# A nanobody against an ACT domain-containing protein

A tyrosine stands on one strand of the target, an ACT domain-containing protein, with the nanobody's CDR1 and CDR3 loops gathered around its ring. The target sequence may be one domain of the protein. Numbering is sequential along each chain and follows no antibody scheme.

Target: MIIKQLSVFLQNELGRLEEVTDILYKHSINISALCIAETAEYGVLRMIVSDIEKAAEVLKDEDFSVKITNVICMETPDVPGELHKALKVLSAQGINLSYMYGYSNGGTARLILKVSDPEKAMELLK

Starting nanobody: DVQLQESGGGLVQAGGSLRLSCAASGSITDFPMVGWWRQAPGKEREFVARIFGGRDTKLADSVKGRFTISIDSAENTLALQMNRLKPEDTAVYYCFALDDDEYWGQGTQVTVSS

The predicted pose of the binder on its target:
Amino acid sequence: MIIKQLSVFLQNELGRLEEVTDILYKHSINISALCIAETAEYGVLRMIVSDIEKAAEVLKDEDFSVKITNVICMETPDVPGELHKALKVLSAQGINLSYMYGYSNGGTARLILKVSDPEKAMELLK
Amino acid sequence: DVQLQESGGGLVQAGGSLRLSCAASGSITDFPMVGWWRQAPGKEREFVARIFGGRDTKLADSVKGRFTISIDSAENTLALQMNRLKPEDTAVYYCFALDDDEYWGQGTQVTVSS
């Protein structure tokens, strides 16, 4: 399914990640998934949250740069080869995968994928 | 999707100057970060300069004091002013924009002759 992800853009400064999580906590916003990508030049905190419009608003009020992005949330059996099959389908049809994150607990993997064409990707993965 | 187009590259003698420009299909000031990377033949792409949040600049140590990065809001372009160019600055220069995804231009060749 297509869901909304919140991205928070961070300079490489101490305490900025803690500050983001503190703000979300104070506004009763749950984080159900996250991924941090860092370089020497910047960091991107990507999150799936319980109330994305409120999260974006409160973070903007605290002078954070944020973006809301459409991503694919997919569930796949947690068995060898299933993720590979899905990714192969997308690449064969020219859909670019920018990044992916998620978790597997031995039964089902839940994955977040940022792709070039989410609607086409959803048709292909059904 | 975001499209980026560099211009201003070329051949210049050592000690000379060039100004690179990057046009974006969207508003350049809407990106959380924009910048310049470069790639010399046989080397990995390396950081040159970036602007975070429209105002916080960082330059690579190898270009500090010689290069300046700026945004021209009126022309909707990202610029890189390159002064006191050295042969070591010879590379393809790429415009970069961050908008949750990473977007790269096609690159512009800068060649500094000794």
């Amino acid at each position: 399914m297509i869901i909304k992800q919140l991205s928070v853009f961070l300079q490489n400064e101490l305490g900025r990640l803690e500050e983001v999580t503190d703000i979300l906590y104070k506004h009763s916003i749950n984080i159900s998934a996250l991924c941090i990508a860092e370089t020497a030049e910047y960091g991107v905190l990507r999150m799936i949250v319980s109330d994305i419009e409120k999260a974006a608003e409160v973070l903007k009020d605290e002078d954070f740069s944020v973006k809301i992005t459409n991503v694919i949330c997919m569930e796949t059996p947690d068995v060898p080869g299933e993720l590979h099959k899905a990714l192969k389908v997308l690449s064969a049809q020219g859909i670019n995968l920018s990044y992916m994150y998620g978790y597997s607990n031995g039964g089902t993997a839940r994955l977040i994928l940022k792709v070039s064409d989410p609607e086409k990707a959803m048709e292909l993965l059904k | 999707d975001v499209q980026l187009q560099e211009s201003g590259g070329g051949l210049v003698q050592a000690g000379g100057s060039l100004r690179l420009s990057c046009a974006a299909s969207g508003s350049i000031t809407d990106f959380p970060m924009v910048g310049w990377w470069r790639q010399a033949p046989g080397k990995e792409r390396e950081f040159v300069a970036r602007i975070f949040g429209g105002r916080d600049t960082k330059l690579a140590d190898s270009v500090k004091g010689r290069f300046t990065i700026s945004i021209d809001s009126a022309e909707n372009t990202l610029a890189l002013q390159m002064n006191r160019l050295k042969p070591e600055d010879t590379a393809v220069y790429y415009c970069f924009a961050l908008d949750d995804d990473e977007y790269w231009g096609q690159g512009t060749q800068v060649t500094v002759s000794s």

That tyrosine is Y42. It lies in a site built mostly of strands, which also offers hydrophobic F9 and V44, several serines, and positively charged R46, K67 and K114. Each candidate edits the baseline, the best design so far, and is compared with it. All structures and binding changes here are computed predictions, not measurements.

## 1. E102F

With E102F in CDR3, computed binding goes down sharply. The glutamate hydrogen-bonds to target Y42, which phenylalanine's side chain cannot do. That loss may contribute, but the candidate has no reliable predicted placement, so the cause is uncertain.

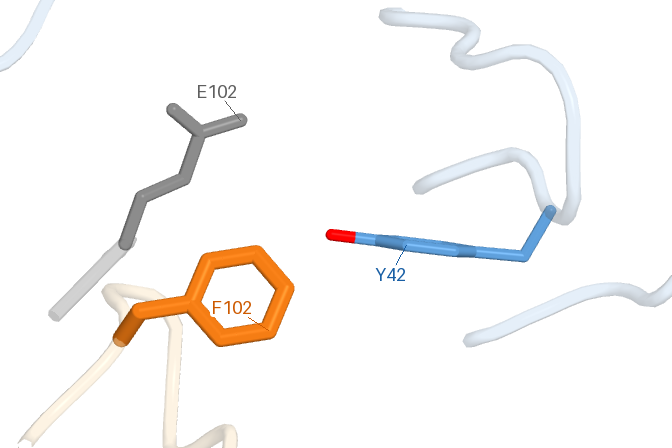
E102F beside target Y42, with the old side chain gray, the new one orange and the target blue. Only one of the repeated predictions is pictured each time, with dashes for its possible hydrogen bonds; the text goes by what most predictions agree on, which may be fewer bonds.

## 2. D100G

D100G, also in CDR3, scores below the baseline. The aspartate hydrogen-bonds to target Q5, S7 and Y99, rests against T69, and holds R46 through a salt bridge and a backbone hydrogen bond. Glycine only grazes this patch, and binder D101 loses its bond to target S98. A carboxylate appears well matched to these hydrogen-bond donors and their positive neighbor.

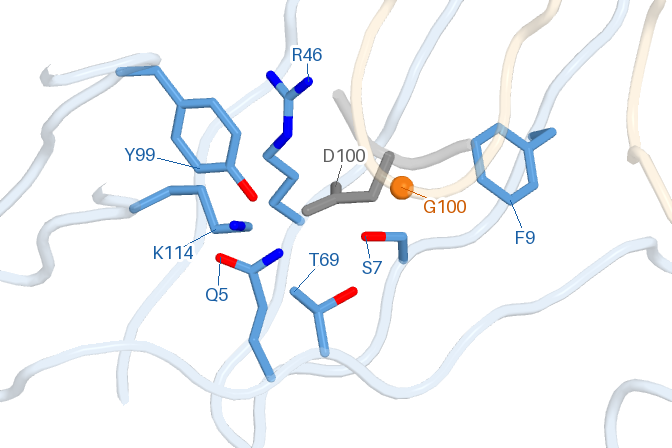
D100G with target Q5, S7, R46, T69 and Y99.

## 3. T29D, F31L and D56S

This candidate combines T29D and F31L in CDR1 with D56S in CDR2, and scores level with the baseline. Neither CDR1 position has a lasting contact before or after. Serine keeps the aspartate's hydrogen bond to target Q11, a neutral partner that needs no charge opposite it.

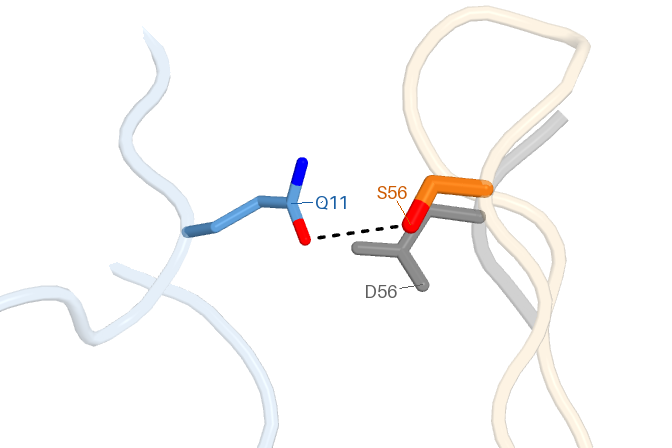
D56S beside target Q11.

## 4. D56F

The predicted effect of D56F is neutral. A ring lying against target Q11 replaces the hydrogen bond to it. Either the two contacts are worth about the same, or this position contributes little.

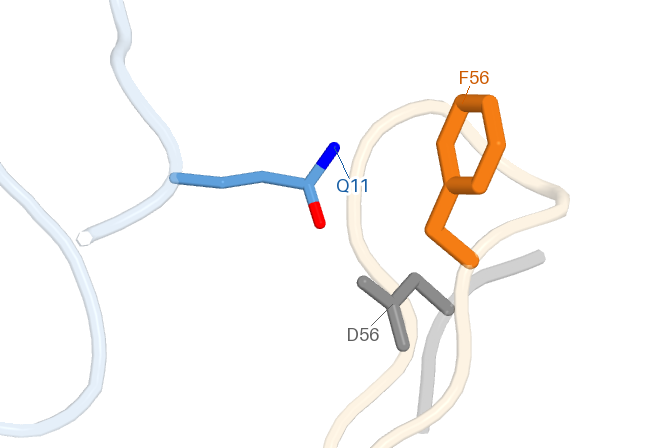
D56F beside target Q11.

## 5. R50F

R50F in CDR2 leaves computed binding about unchanged. Arginine only brushes target Q11 and E41, whereas phenylalanine packs against E41 and Y42. Binder G53 gains a backbone bond to target S65, and binder D99 settles against target K67. However, binder D30 and P32 lose contacts with that lysine, and framework W37 loses its packing with target E41. The gains and losses plausibly cancel.

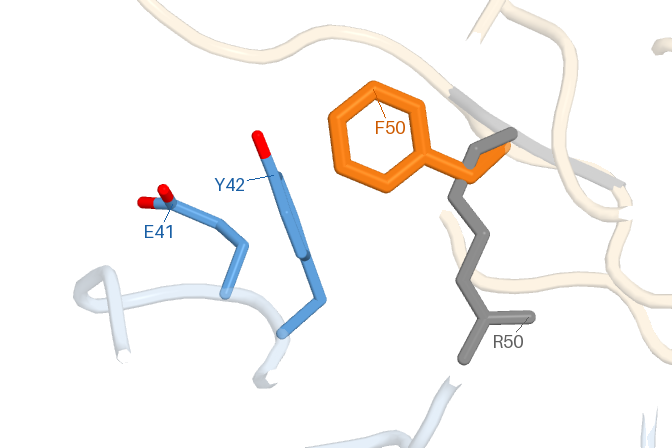
R50F with target E41 and Y42, the old binder superimposed on the new pose.

## 6. D56T, F96H and D101S

Together, D56T, F96H and D101S have a negative predicted effect. Threonine touches target Q11 without the former hydrogen bond, and histidine gives up most of the packing against target Y42. Serine loses both the hydrogen bond to target S98 and the salt bridge with K114. With several contacts fading at once, no single edit can take the blame.

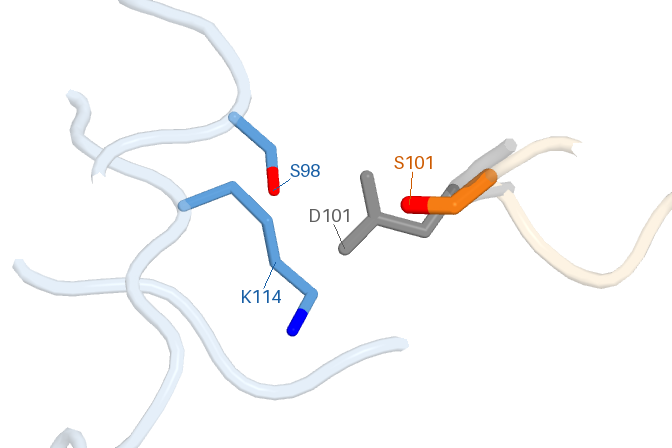
D101S with target S98 and K114.

## 7. D101G

D101G alone scores about the same as the baseline. The links to target S98 and K114 disappear, as does binder D100's backbone bond to target R46. The contacts do not explain this tolerance, but the result suggests that losing D101's interactions is not enough to account for candidate 6.

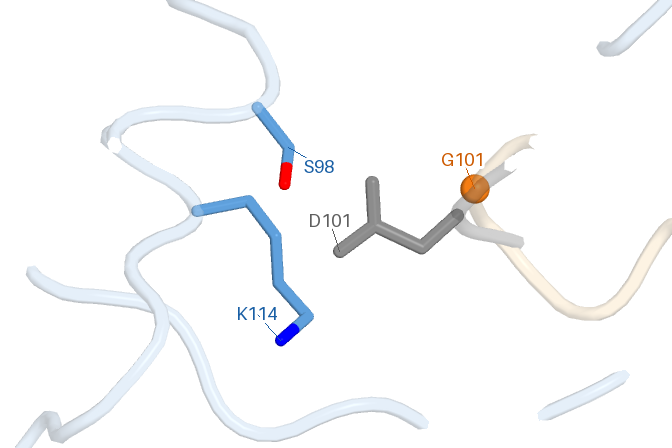
D101G with target S98 and K114.

## 8. P32Y

Computed binding goes down with P32Y in CDR1. Tyrosine keeps proline's packing against target F9 and K67, adds S65, and hydrogen-bonds to the backbone of V66. Yet binder D30 loses its backbone bond to target K67, and binder D100 loses contacts with target Q5 and T69. The bulky, rigid ring may fit only by disturbing its neighbors.

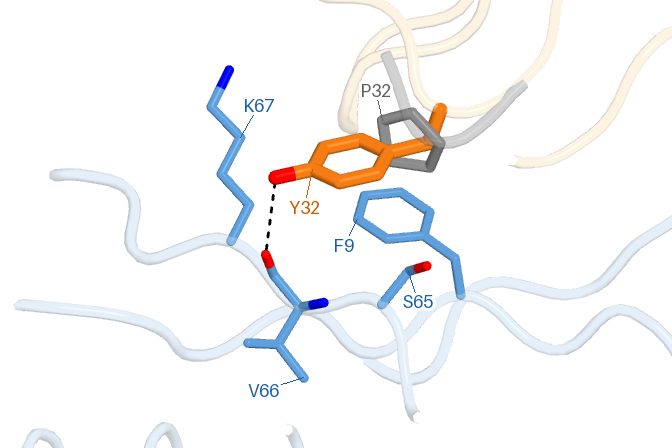
P32Y with target F9, S65, V66 and K67.

## 9. R50K, F52P and D100E

The candidate carrying R50K, F52P and D100E scores below the baseline. Lysine, like the arginine, makes only glancing contact. Proline trades packing against target F9, L10 and Q11 for a backbone bond to S65. Glutamate retains the salt bridge with target R46 and packing with Y99, but none of the aspartate's hydrogen bonds. The binder also shifts, gaining contacts with target T39 and K60 while losing others with E41 and Q11, so the edits' effects cannot be separated.

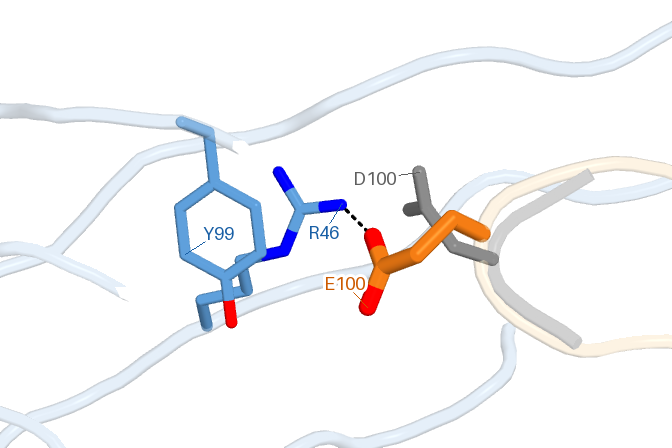
D100E with target R46 and Y99, the old binder superimposed on the new pose.

## 10. F96Y, L98V and D101E

The CDR3 edits F96Y, L98V and D101E make no clear difference to computed binding. Position 96 leaves target Y42, though binder E102 now lies against that ring. The shorter valine keeps target F9 and Y42 but misses V44. Glutamate keeps the bond to target S98 and touches Y99, without the K114 salt bridge, while binder D100 loses its bond to target Q5. These conservative edits seem to rearrange contacts at little net cost.

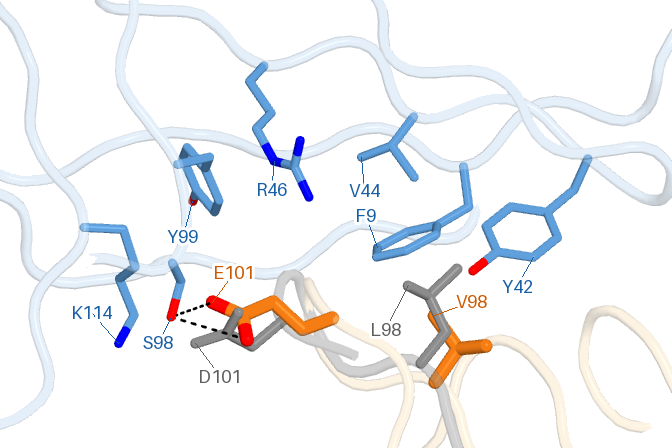
D101E and L98V with target F9, Y42, V44, S98, Y99 and K114.

## 11. D100W

D100W has a strongly negative predicted effect. No dependable pose emerges, so the new contacts are unknown. A large, uncharged indole probably cannot fit where aspartate sits among target S7, R46 and Y99, and it cannot replace the salt bridge.

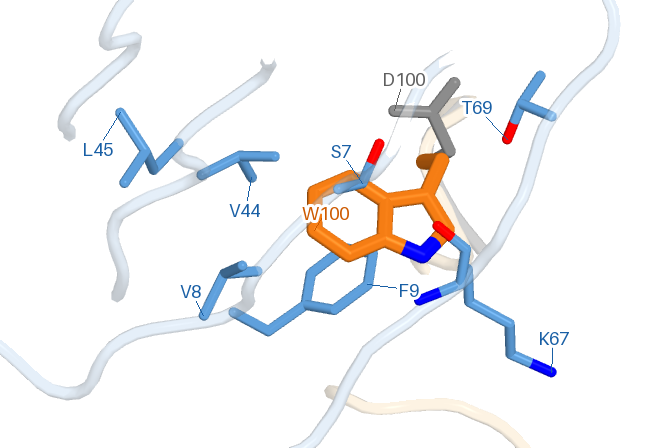
D100W superimposed on the earlier design's pose, with target S7, F9, V44, K67 and T69.

## 12. P32N

P32N scores on a par with the baseline. Asparagine stays against target F9 and exchanges packing with K67 for a hydrogen bond to S65. Binder D30 loses its backbone bond to target K67, and binder L98 leaves target V44. The new polar contact may offset these losses.

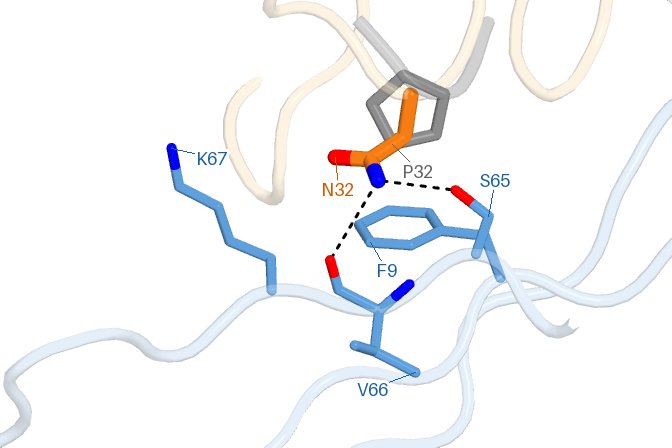
P32N with target F9, S65, V66 and K67.

## 13. F52L

With F52L in CDR2, computed binding goes up, and this candidate replaces the starting design as the baseline. Leucine lies against target F9, L10 and Q11, just as phenylalanine does. Elsewhere, binder F96 and L98 lose packing with target Y42 and V44 respectively, binder D99 loses its salt bridge with target K67, and binder D56 nears the like-charged target E13. The smaller side chain may fit more comfortably, but the contacts do not explain the gain.

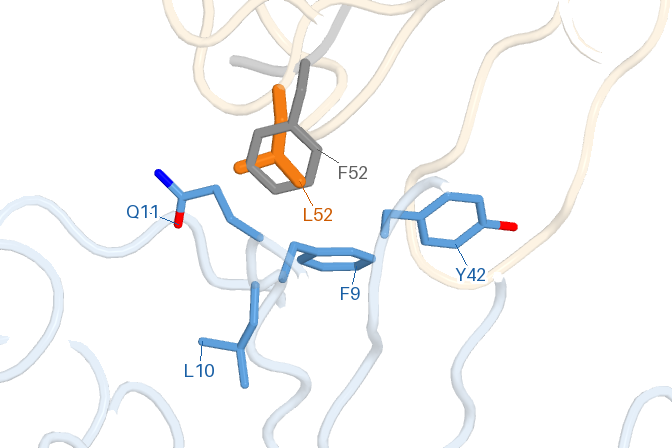
F52L with target F9, L10, Q11 and Y42.

## 14. P32M, G53S and D101E

Adding P32M, G53S and D101E has a positive predicted effect, and all three join F52L in the baseline. Where proline touches target F9 and K67, flexible methionine also reaches S7, V8 and V66, with a backbone hydrogen bond to S65. Serine turns glycine's faint contact with target S65 into a hydrogen bond. Glutamate keeps the salt bridge with target K114 and adds a bond to S98.

Around them, binder M33 and F96 gain packing with target F9 and Y42 respectively, and binder R50 switches its hydrogen bond from the target's E41 backbone to Q11. Binder D30 loses its bond to target K67, and binder L52 leaves target L10. This comparison alone cannot divide the credit among the edits.

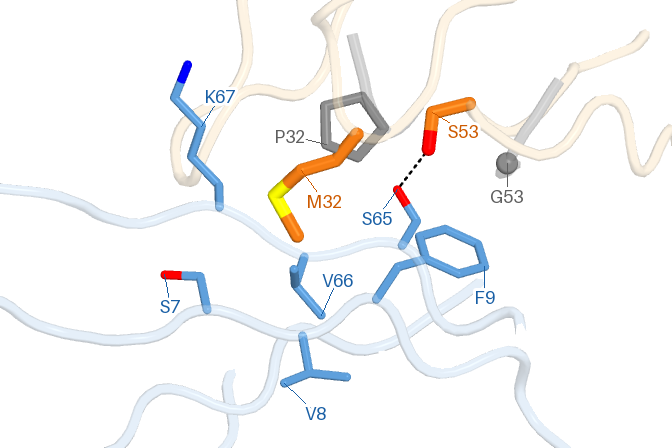
P32M and G53S with target S7, V8, F9, S65, V66 and K67.

## 15. T57I

T57I in CDR2 is predicted to be neutral and is not kept. Neither side chain contacts the target consistently, so the added hydrophobic surface presumably has nothing to meet.

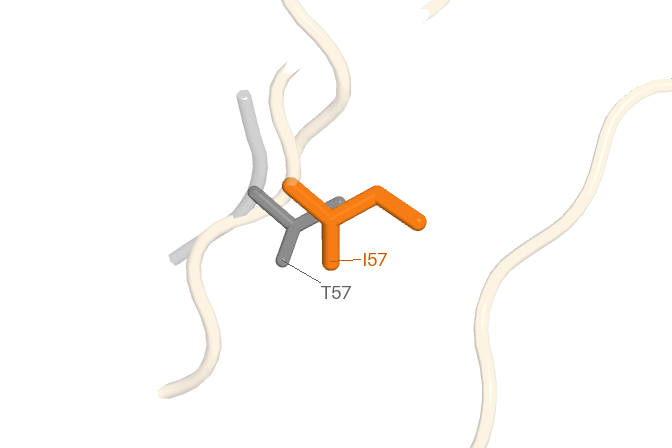
T57I, with no target residue near enough to draw.

## 16. E101G

E101G scores below the baseline. Glycine forfeits the hydrogen bond to target S98 and the salt bridge with K114. Candidate 7 tolerates the same loss, so the value of an acid here seems to depend on the rest of the binder.

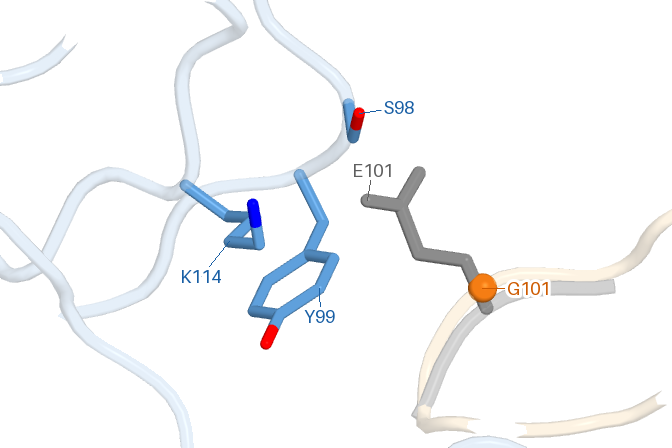
E101G with target S98, Y99 and K114.

## 17. R50N

Computed binding goes far down with R50N. Arginine now hydrogen-bonds to target Q11, while the shorter asparagine finds no stable partner. Phenylalanine, tolerated here in the starting design, does reach the target. Reach may therefore matter more than charge, although the two baselines differ.

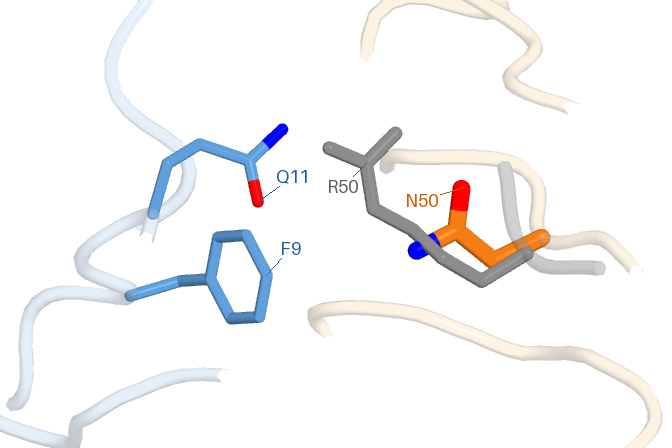
R50N with target F9 and Q11.

## 18. D100H

D100H scores far below the baseline. Histidine rests against target K67 and T69 and hydrogen-bonds to the latter, and binder D30 regains its backbone bond to that lysine. The aspartate's bonds to target S7, R46 and Y99 all vanish. Since glycine costs less in its comparison than histidine or tryptophan in theirs, ill-fitting bulk probably adds to the penalty for losing the carboxylate.

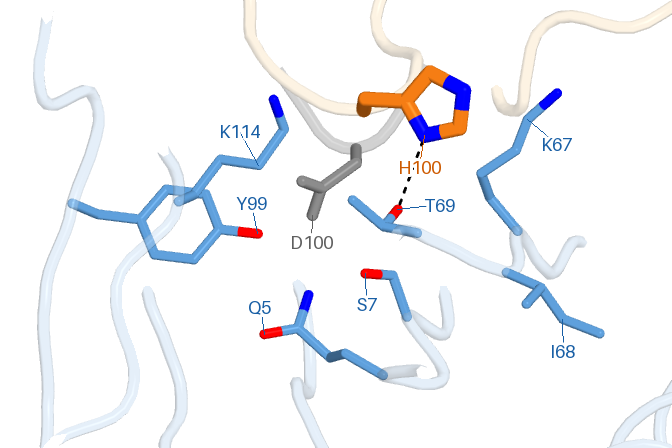
D100H with target Q5, S7, K67, T69 and Y99.

## 19. M32P

The predicted effect of M32P, which restores the starting proline, is strongly negative. Packing shrinks to target F9 and K67, and the backbone bond to S65 goes. The surrounding changes from candidate 14 also reverse, including the gains at binder M33, R50 and F96. Because binder S53 and E101 remain, this edit isolates methionine as important to this baseline, probably through both its own packing and its influence on neighbors.

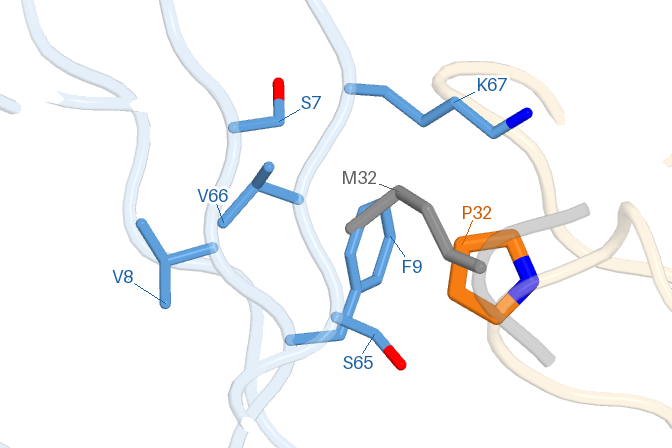
M32P with target S7, V8, F9, S65, V66 and K67.

## The resulting design

Candidate 14 is the best overall. It carries P32M, F52L, G53S and D101E, scores far above the starting design, and has a confidently predicted interface.

Final nanobody: DVQLQESGGGLVQAGGSLRLSCAASGSITDFMMVGWWRQAPGKEREFVARILSGRDTKLADSVKGRFTISIDSAENTLALQMNRLKPEDTAVYYCFALDDEEYWGQGTQVTVSS

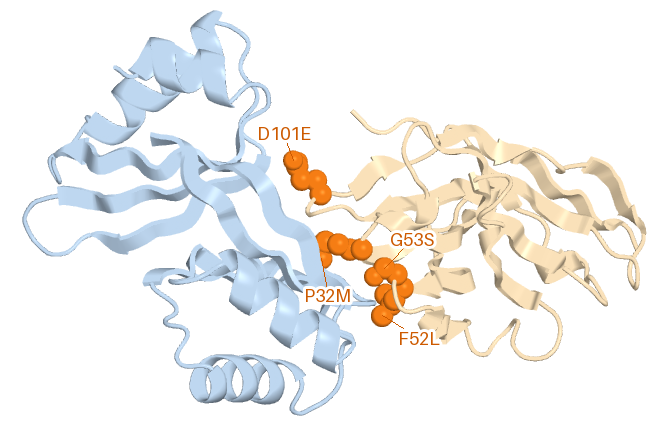
The final complex, with the target pale blue, the binder pale orange and side chains that differ from the start as orange spheres.

## What this target wants

The predictions favor aspartate at binder position 100, paired with target R46 and hydrogen-bonded to S7 and Y99. Beside it, they favor glutamate at 101 for target S98 and K114, and glutamate at 102 for target Y42.

Near target F9, they favor nonaromatic hydrophobic side chains: methionine at binder position 32 and leucine at 52. In that setting, position 50 is best served among the options tried by a long arginine reaching target Q11. Serine at 53 bonds to target S65, though its separate value is untested. Binder M33, W37, F96 and L98 supply the packing around target Y42.

Binder positions 29, 31, 56 and 57 tolerate the edits that scored level. The predictions argue against glycine or bulky rings at 100, phenylalanine at 102 and tyrosine at 32, and, in the final design, against proline at 32, asparagine at 50 and glycine at 101.